User: The target is integration host factor subunit beta.

Target sequence: MTKAELISEVARKTGLPRKDVGLVINAVLEALKEAFFRKERVELRGFGVFMTKTRKPRVGRNPRTKEEVRIPSRTVVVFKPSKVIKENL

Starting binder: SSARVERQIRRARRLLGPDADRGELERLFRDPSIAIAALGTLAFIAVPGELSREMALRVFRKAARLAGREPTPEHVALFLRLYDRLIARLRRAQ

Structure prediction before any mutation:
């Protein structure tokens, strides 16, 4: 499902003009991205929770060359589905 | 006032209930960009999943800006009153 298809589906279900639905969907996606950049937890009750997890930097070694390798800190976005979703999969 | 505003009031009352204050809806929906942002954000909350109060306000502001209008403090206050009414209604229906 593409973003355009999602917008069309929501417009059909809500009766709102497709253009207006698109503006709101874009606003939601932008708000989510900004929350991720701030490492904020985002809960959508009935849907799930988005959060970030940051892994510590460390020094490892390439097992083939024996050279030290710097493994930098890394942040990922994680989604945990709500109970409603998990129980109906 | 306009046919647009009347149509948007009818849609808002489907989400908020028949006793939603007409004066507040008229004031909030007077500006077309604010009306699109407010009604759309409330509809999003009512169907796919409940946004927190803070997140709903962020979405409302972003949608209004995308539609061409920065919300005023009065717009924000009116929107948050409608948000609180919607949440109360959704939680009674459970």
């Amino acid at each position: 499902m593409t973003k355009a298809e999602l917008i069309s589906e929501v417009a059909r279900k809500t009766g709102l003009p497709r253009k207006d639905v698109g503006l709101v969907i874009n606003a939601v996606l932008e708000a989510l991205k900004e929350a991720f950049f701030r490492k904020e937890r985002v809960e959508l009750r009935g849907f799930g929770v988005f959060m970030t997890k940051t892994r510590k930097p460390r020094v490892g070694r390439n097992p083939r060359t024996k050279e030290e390798v710097r493994i930098p800190s890394r942040t990922v976005v994680v989604f945990k589905p709500s109970k409603v979703i998990k129980e109906n999969l | 006032s306009s046919a647009r505003v009347e149509r948007q009031i009818r849609r808002a009352r489907r989400l908020l209930g028949p006793d939603a204050d007409r004066g507040e809806l008229e004031r909030l929906f007077r500006d077309p960009s604010i009306a699109i942002a407010a009604l759309g954000t409330l509809a999003f909350i009512a169907v796919p999943g409940e946004l927190s109060r803070e997140m709903a306000l962020r979405v409302f502001r972003k949608a209004a800006r995308l539609a061409g209008r920065e919300p005023t403090p009065e717009h924000v206050a009116l929107f948050l009153r409608l948000y609180d009414r919607l949440i109360a209604r959704l939680r009674r229906a459970q």

All structures and binding outcomes here are computational predictions, not measurements.

The binder's Lys62 packs against the target's Ala27, Glu30 and Ala31 and forms a salt bridge with Glu34. Would K62D make it hold on more firmly?

Advisor: No, less firmly, the prediction says. Asp62 keeps only the Ala27 contact and puts a negative charge near Glu34, probably turning attraction into repulsion. The starting design remains the current lead.

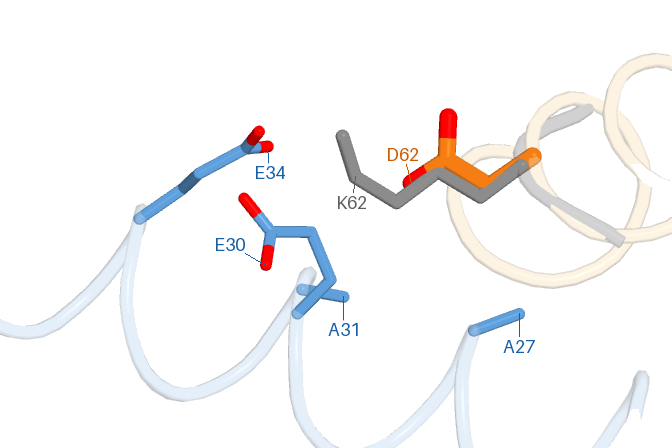
K62D beside the target's Ala27, Glu30, Ala31 and Glu34, with the old side chain gray, the new one orange and target residues blue. The close-ups each come from a single predicted structure, whose polar contacts are dashed; the text counts only contacts that most of the models share.

User: Val59, in the binder's fourth helix, rests on the target's Val28. What happens to affinity with V59L?

Advisor: Predicted affinity falls sharply, and no reliable complex emerges. Leucine is also hydrophobic but reaches farther, suggesting little room here. Valine stays.

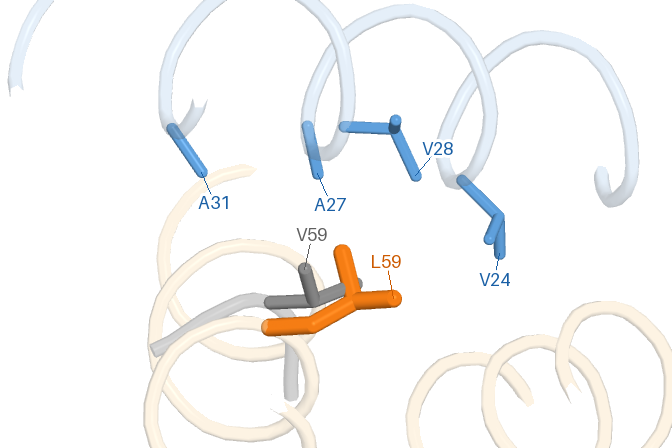
V59L with the target's Val24, Ala27, Val28 and Ala31.

User: Phe44, in the binder's third helix, also meets the target's Val28. If we swap in F44M, does the hold change?

Advisor: Yes, it is predicted to improve, making this variant the current lead. Met44 packs against the target's Val10 instead, and the binder's Ala43 gains contact with Thr14, although its Arg11 and Leu51 lose packing on the target's Leu16 and Leu44. A flexible chain may fit this hydrophobic patch better than a rigid ring.

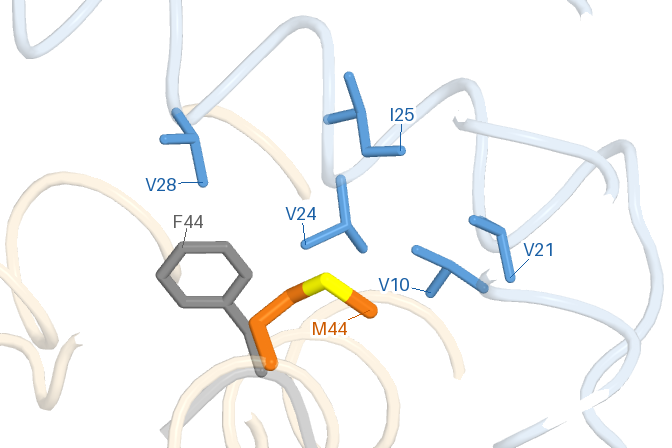
F44M among the target's Val10, Val21, Val24, Ile25 and Val28.

User: The binder's Leu66 lies against the target's Asn26 and Ala27. Could L66R tighten the hold?

Advisor: No, the modelled hold stays similar, so leucine remains. Arg66 keeps both contacts and adds a salt bridge to the target's Glu30, perhaps gaining little because the charges must give up water to pair.

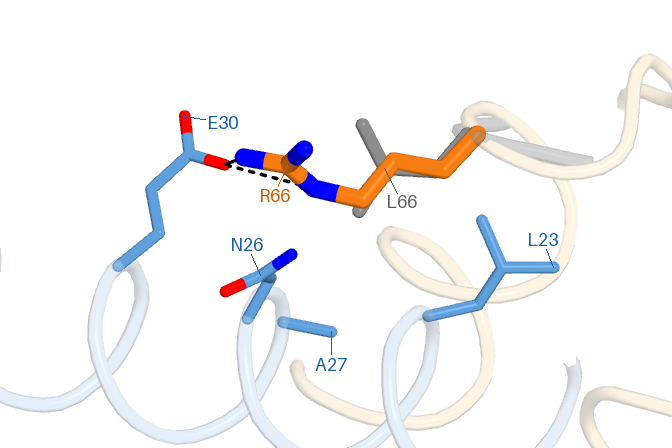
L66R near the target's Leu23, Asn26, Ala27 and Glu30.

User: Back at the binder's Val59, against the target's Val28, would V59W give a firmer grip?

Advisor: No, the predicted grip is far weaker, with no trustworthy pose, and the substitution is dropped. Tryptophan's double ring probably cannot fit between the helices.

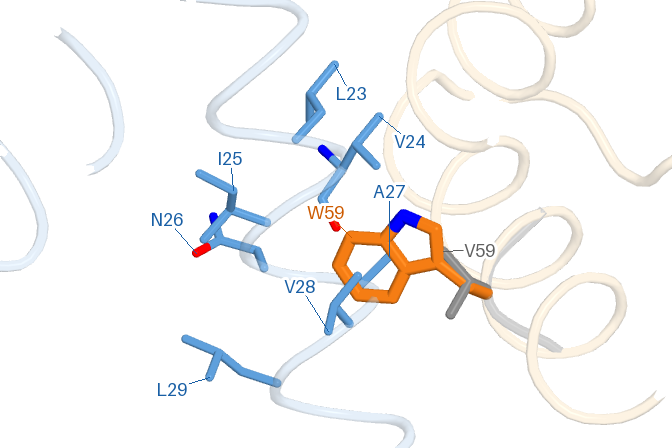
V59W laid onto the earlier design's pose, with target residues Leu23 through Leu29.

User: Gly40, in the binder's third helix, grazes the target's Leu16 and Val24. What does G40Y do to affinity?

Advisor: Computed affinity drops steeply, and the binder finds no convincing placement. Glycine stays. Its lack of a side chain likely lets the helix approach the target closely.

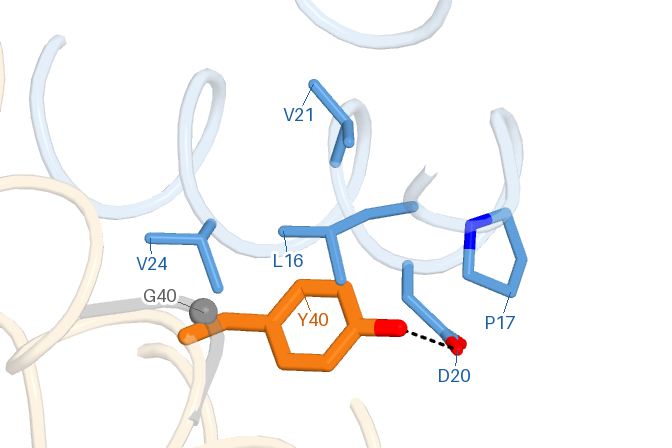
G40Y with the target's Leu16, Pro17, Asp20, Val21 and Val24.

User: Next door, the binder's Thr41 just brushes the target's Val24. Does the T41P variant hold on any differently?

Advisor: Yes, it is predicted to lose much of its hold, with no dependable pose, so threonine remains. Proline cannot donate a backbone hydrogen bond and may distort this helix.

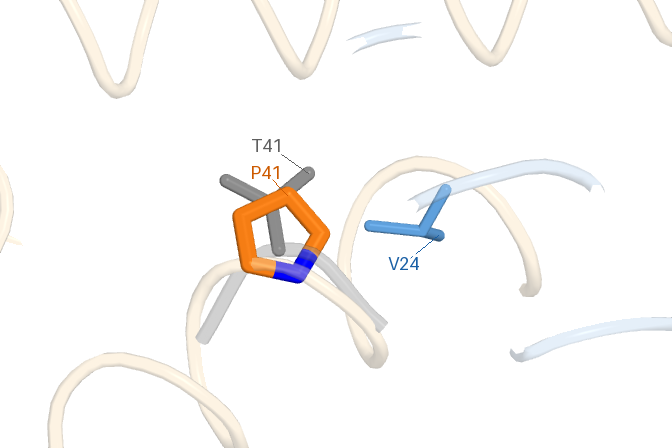
T41P beside the target's Val24.

User: Glu50, in a binder loop, packs against the target's Arg45, and their backbones share a hydrogen bond. Could E50D give a tighter hold?

Advisor: No, the predicted hold is much looser, and glutamate stays. Asp50 preserves both interactions, while the binder's Arg91 loses its packing on Arg45. Aspartate's shorter reach may matter, but the contacts hardly explain so large a loss.

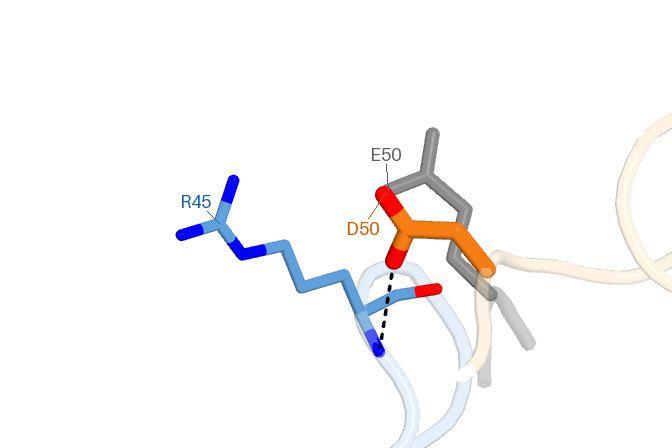
E50D beside the target's Arg45.

User: Met55, in the binder's fourth helix, touches the target's Ala31 and Val42. Would the binder hold more firmly with M55T?

Advisor: No, far less firmly in the model, which yields no credible complex. Threonine is short and polar, and probably cannot span this hydrophobic patch. Methionine is retained.

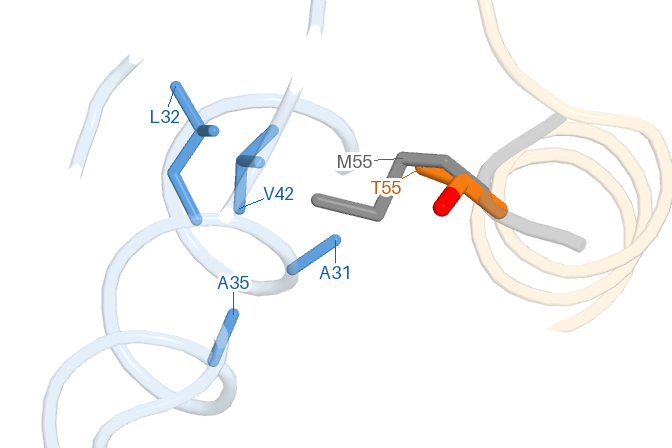
M55T with the target's Ala31, Leu32, Ala35 and Val42.

User: The binder's Arg58 forms a salt bridge with the target's Glu40 but sits near the positive Arg38. What happens to affinity with R58F?

Advisor: Predicted affinity falls a long way, so arginine stays. Phe58 packs on the target's Ala31 and Glu34. Elsewhere, the binder's Lys62 loses Ala31, its Met44 shifts from Val10 to Ile25, and its Glu50 gains a salt bridge to Arg45. The ring may suit these charged surroundings poorly and displace Lys62.

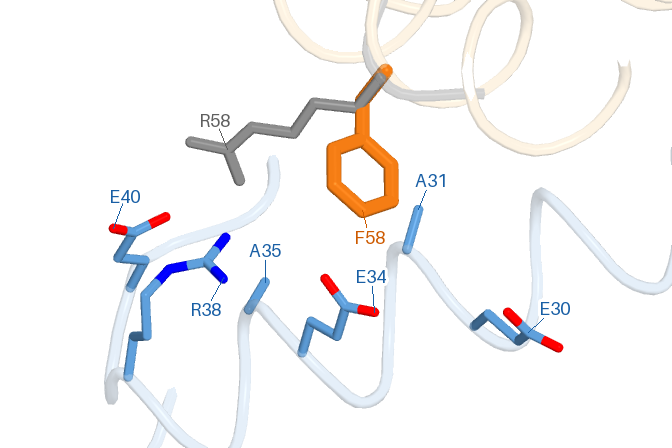
R58F with the target's Glu30, Ala31, Glu34, Ala35, Arg38 and Glu40.

User: If we swap in V59Y, where the binder's valine meets the target's Val28, does the hold change?

Advisor: Yes, the modelled hold is much weaker, again without a reliable pose, and valine remains. All three larger residues fare badly here, which points to a size limit.

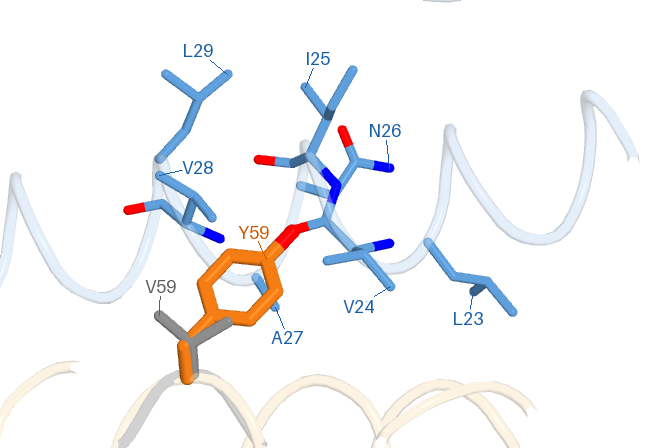
V59Y laid onto the earlier design's pose, with target residues Leu23 through Leu29.

User: Pro48, at the end of the binder's third helix, makes no consistent contact with the target. Could P48I tighten the hold?

Advisor: Yes, a tighter hold is predicted, and P48I joins F44M in the current lead. Ile48 only skims the target's Phe47, while the binder's Met44 gains packing on Ile25. The benefit may be indirect, with the helix settling differently once proline is gone.

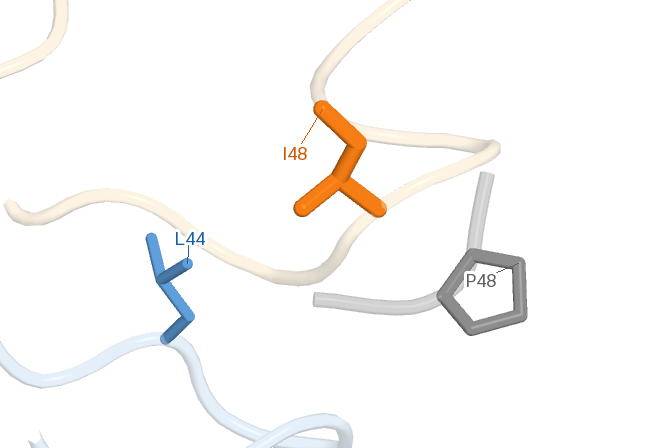
P48I near the target's Leu44.

User: In the current lead, the binder's loop residue Leu51 packs on the target's Leu44. Would L51M make the grip firmer?

Advisor: Yes, firmer according to the prediction, so L51M enters the current lead too. Met51 touches the same Leu44. Its flexibility might improve the fit, but the contacts alone do not explain the gain.

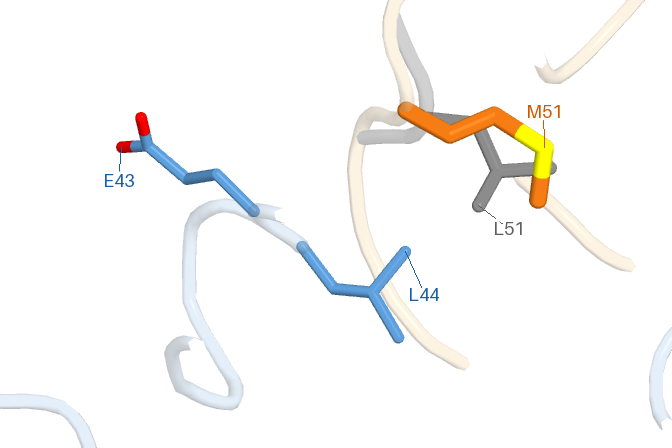
L51M beside the target's Glu43 and Leu44.

User: The binder's Arg58 still pairs with the target's Glu40, close to Arg38. How does affinity respond to R58E?

Advisor: Predicted affinity holds steady, and arginine is kept. Glu58 packs on the target's Ala31 and sits near the like-charged Glu34, while the binder's Met55 and Leu66 lose contact with Ala31 and Asn26, respectively. The Glu40 salt bridge thus seems dispensable, so phenylalanine's trouble more likely lies in its bulky, nonpolar ring.

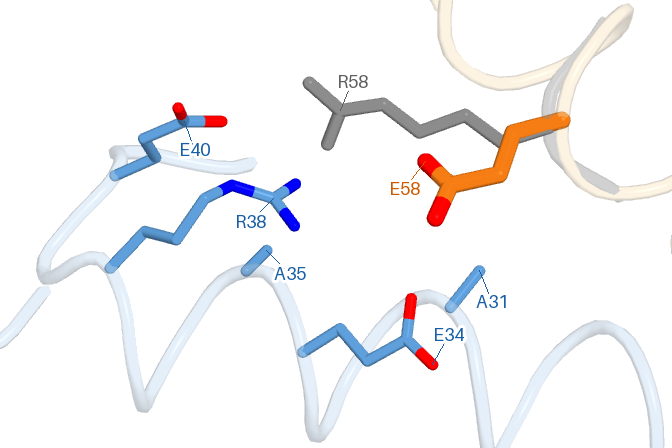
R58E with the target's Ala31, Glu34, Ala35, Arg38 and Glu40.

User: Arg11, in the binder's first helix, hydrogen-bonds to the backbone of the target's Thr14. Does the R11A variant hold on any differently?

Advisor: Not really; the computed hold is about the same, and the current lead stands. Ala11 loses that bond and only grazes the target's Leu16, suggesting the bond contributes little.

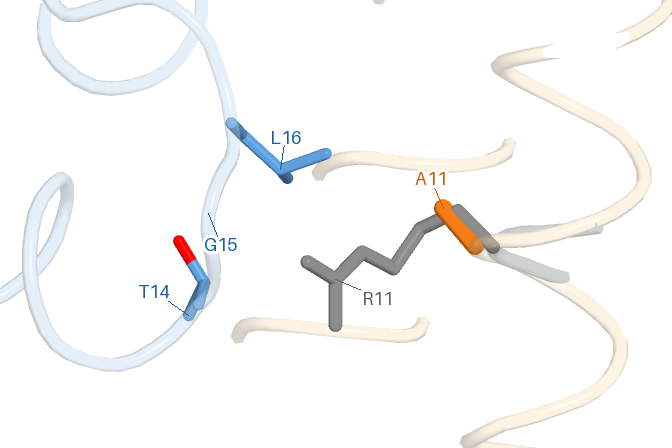
R11A near the target's Thr14, Gly15 and Leu16.

User: The binder's Leu66 now contacts the target's Leu23, Asn26 and Ala27. Could L66M give a tighter hold?

Advisor: No, the predicted hold stays similar, so leucine remains. Met66 keeps those contacts and adds Glu30, and the binder's Arg11 picks up the target's Leu16. Leucine, arginine and methionine may all supply enough packing here.

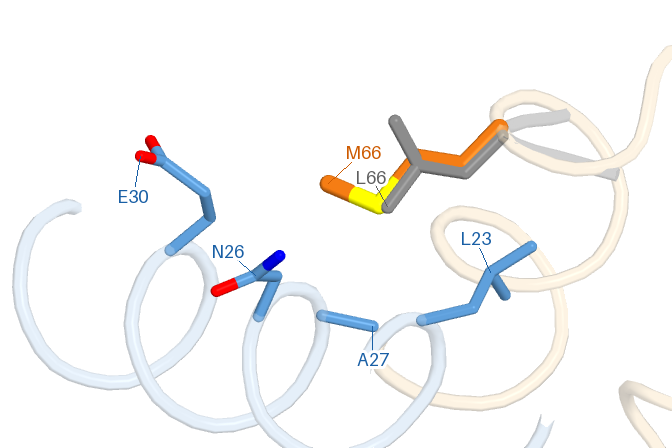
L66M with the target's Leu23, Asn26, Ala27 and Glu30.

User: Which design is best overall, and what does this target want?

Advisor: The best carries F44M, P48I and L51M. It is predicted to bind far better than the starting design, with a confidently modelled interface.

Final binder: SSARVERQIRRARRLLGPDADRGELERLFRDPSIAIAALGTLAMIAVIGEMSREMALRVFRKAARLAGREPTPEHVALFLRLYDRLIARLRRAQ

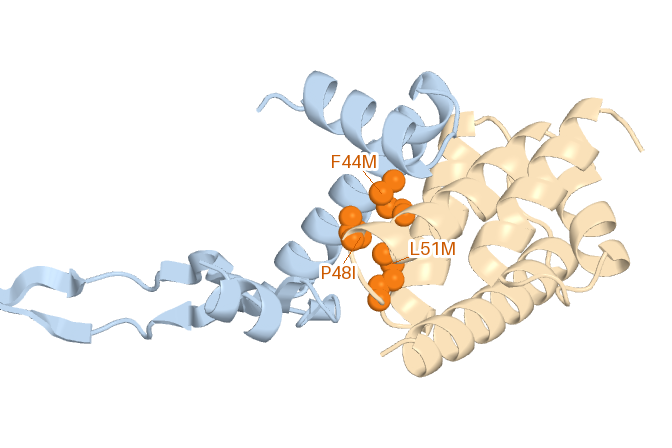
The whole final complex, with the target pale blue, the binder pale orange and side chains that differ from the start as orange spheres.

The predictions favor a closely fitted hydrophobic center built on the binder's third and fourth helices. That means flexible Met44 against the target's Val10, Val24 and Ile25, long Met55 across Ala31 and Val42, and compact Val59 on Val28. Nearby, they favor isoleucine over proline at binder position 48, and Met51 against the target's Leu44.

Among charged residues, they favor the binder's Lys62 beside the target's Glu34, and its Glu50 beside Arg45. Other binder positions are more forgiving: 11 accepts alanine, 58 takes arginine or glutamate, and 66 tolerates several long side chains.

In the binder, they argue against enlarging Val59, putting a bulky ring at 40 or 58, placing proline at 41, shortening Glu50 or Met55, and making position 62 acidic.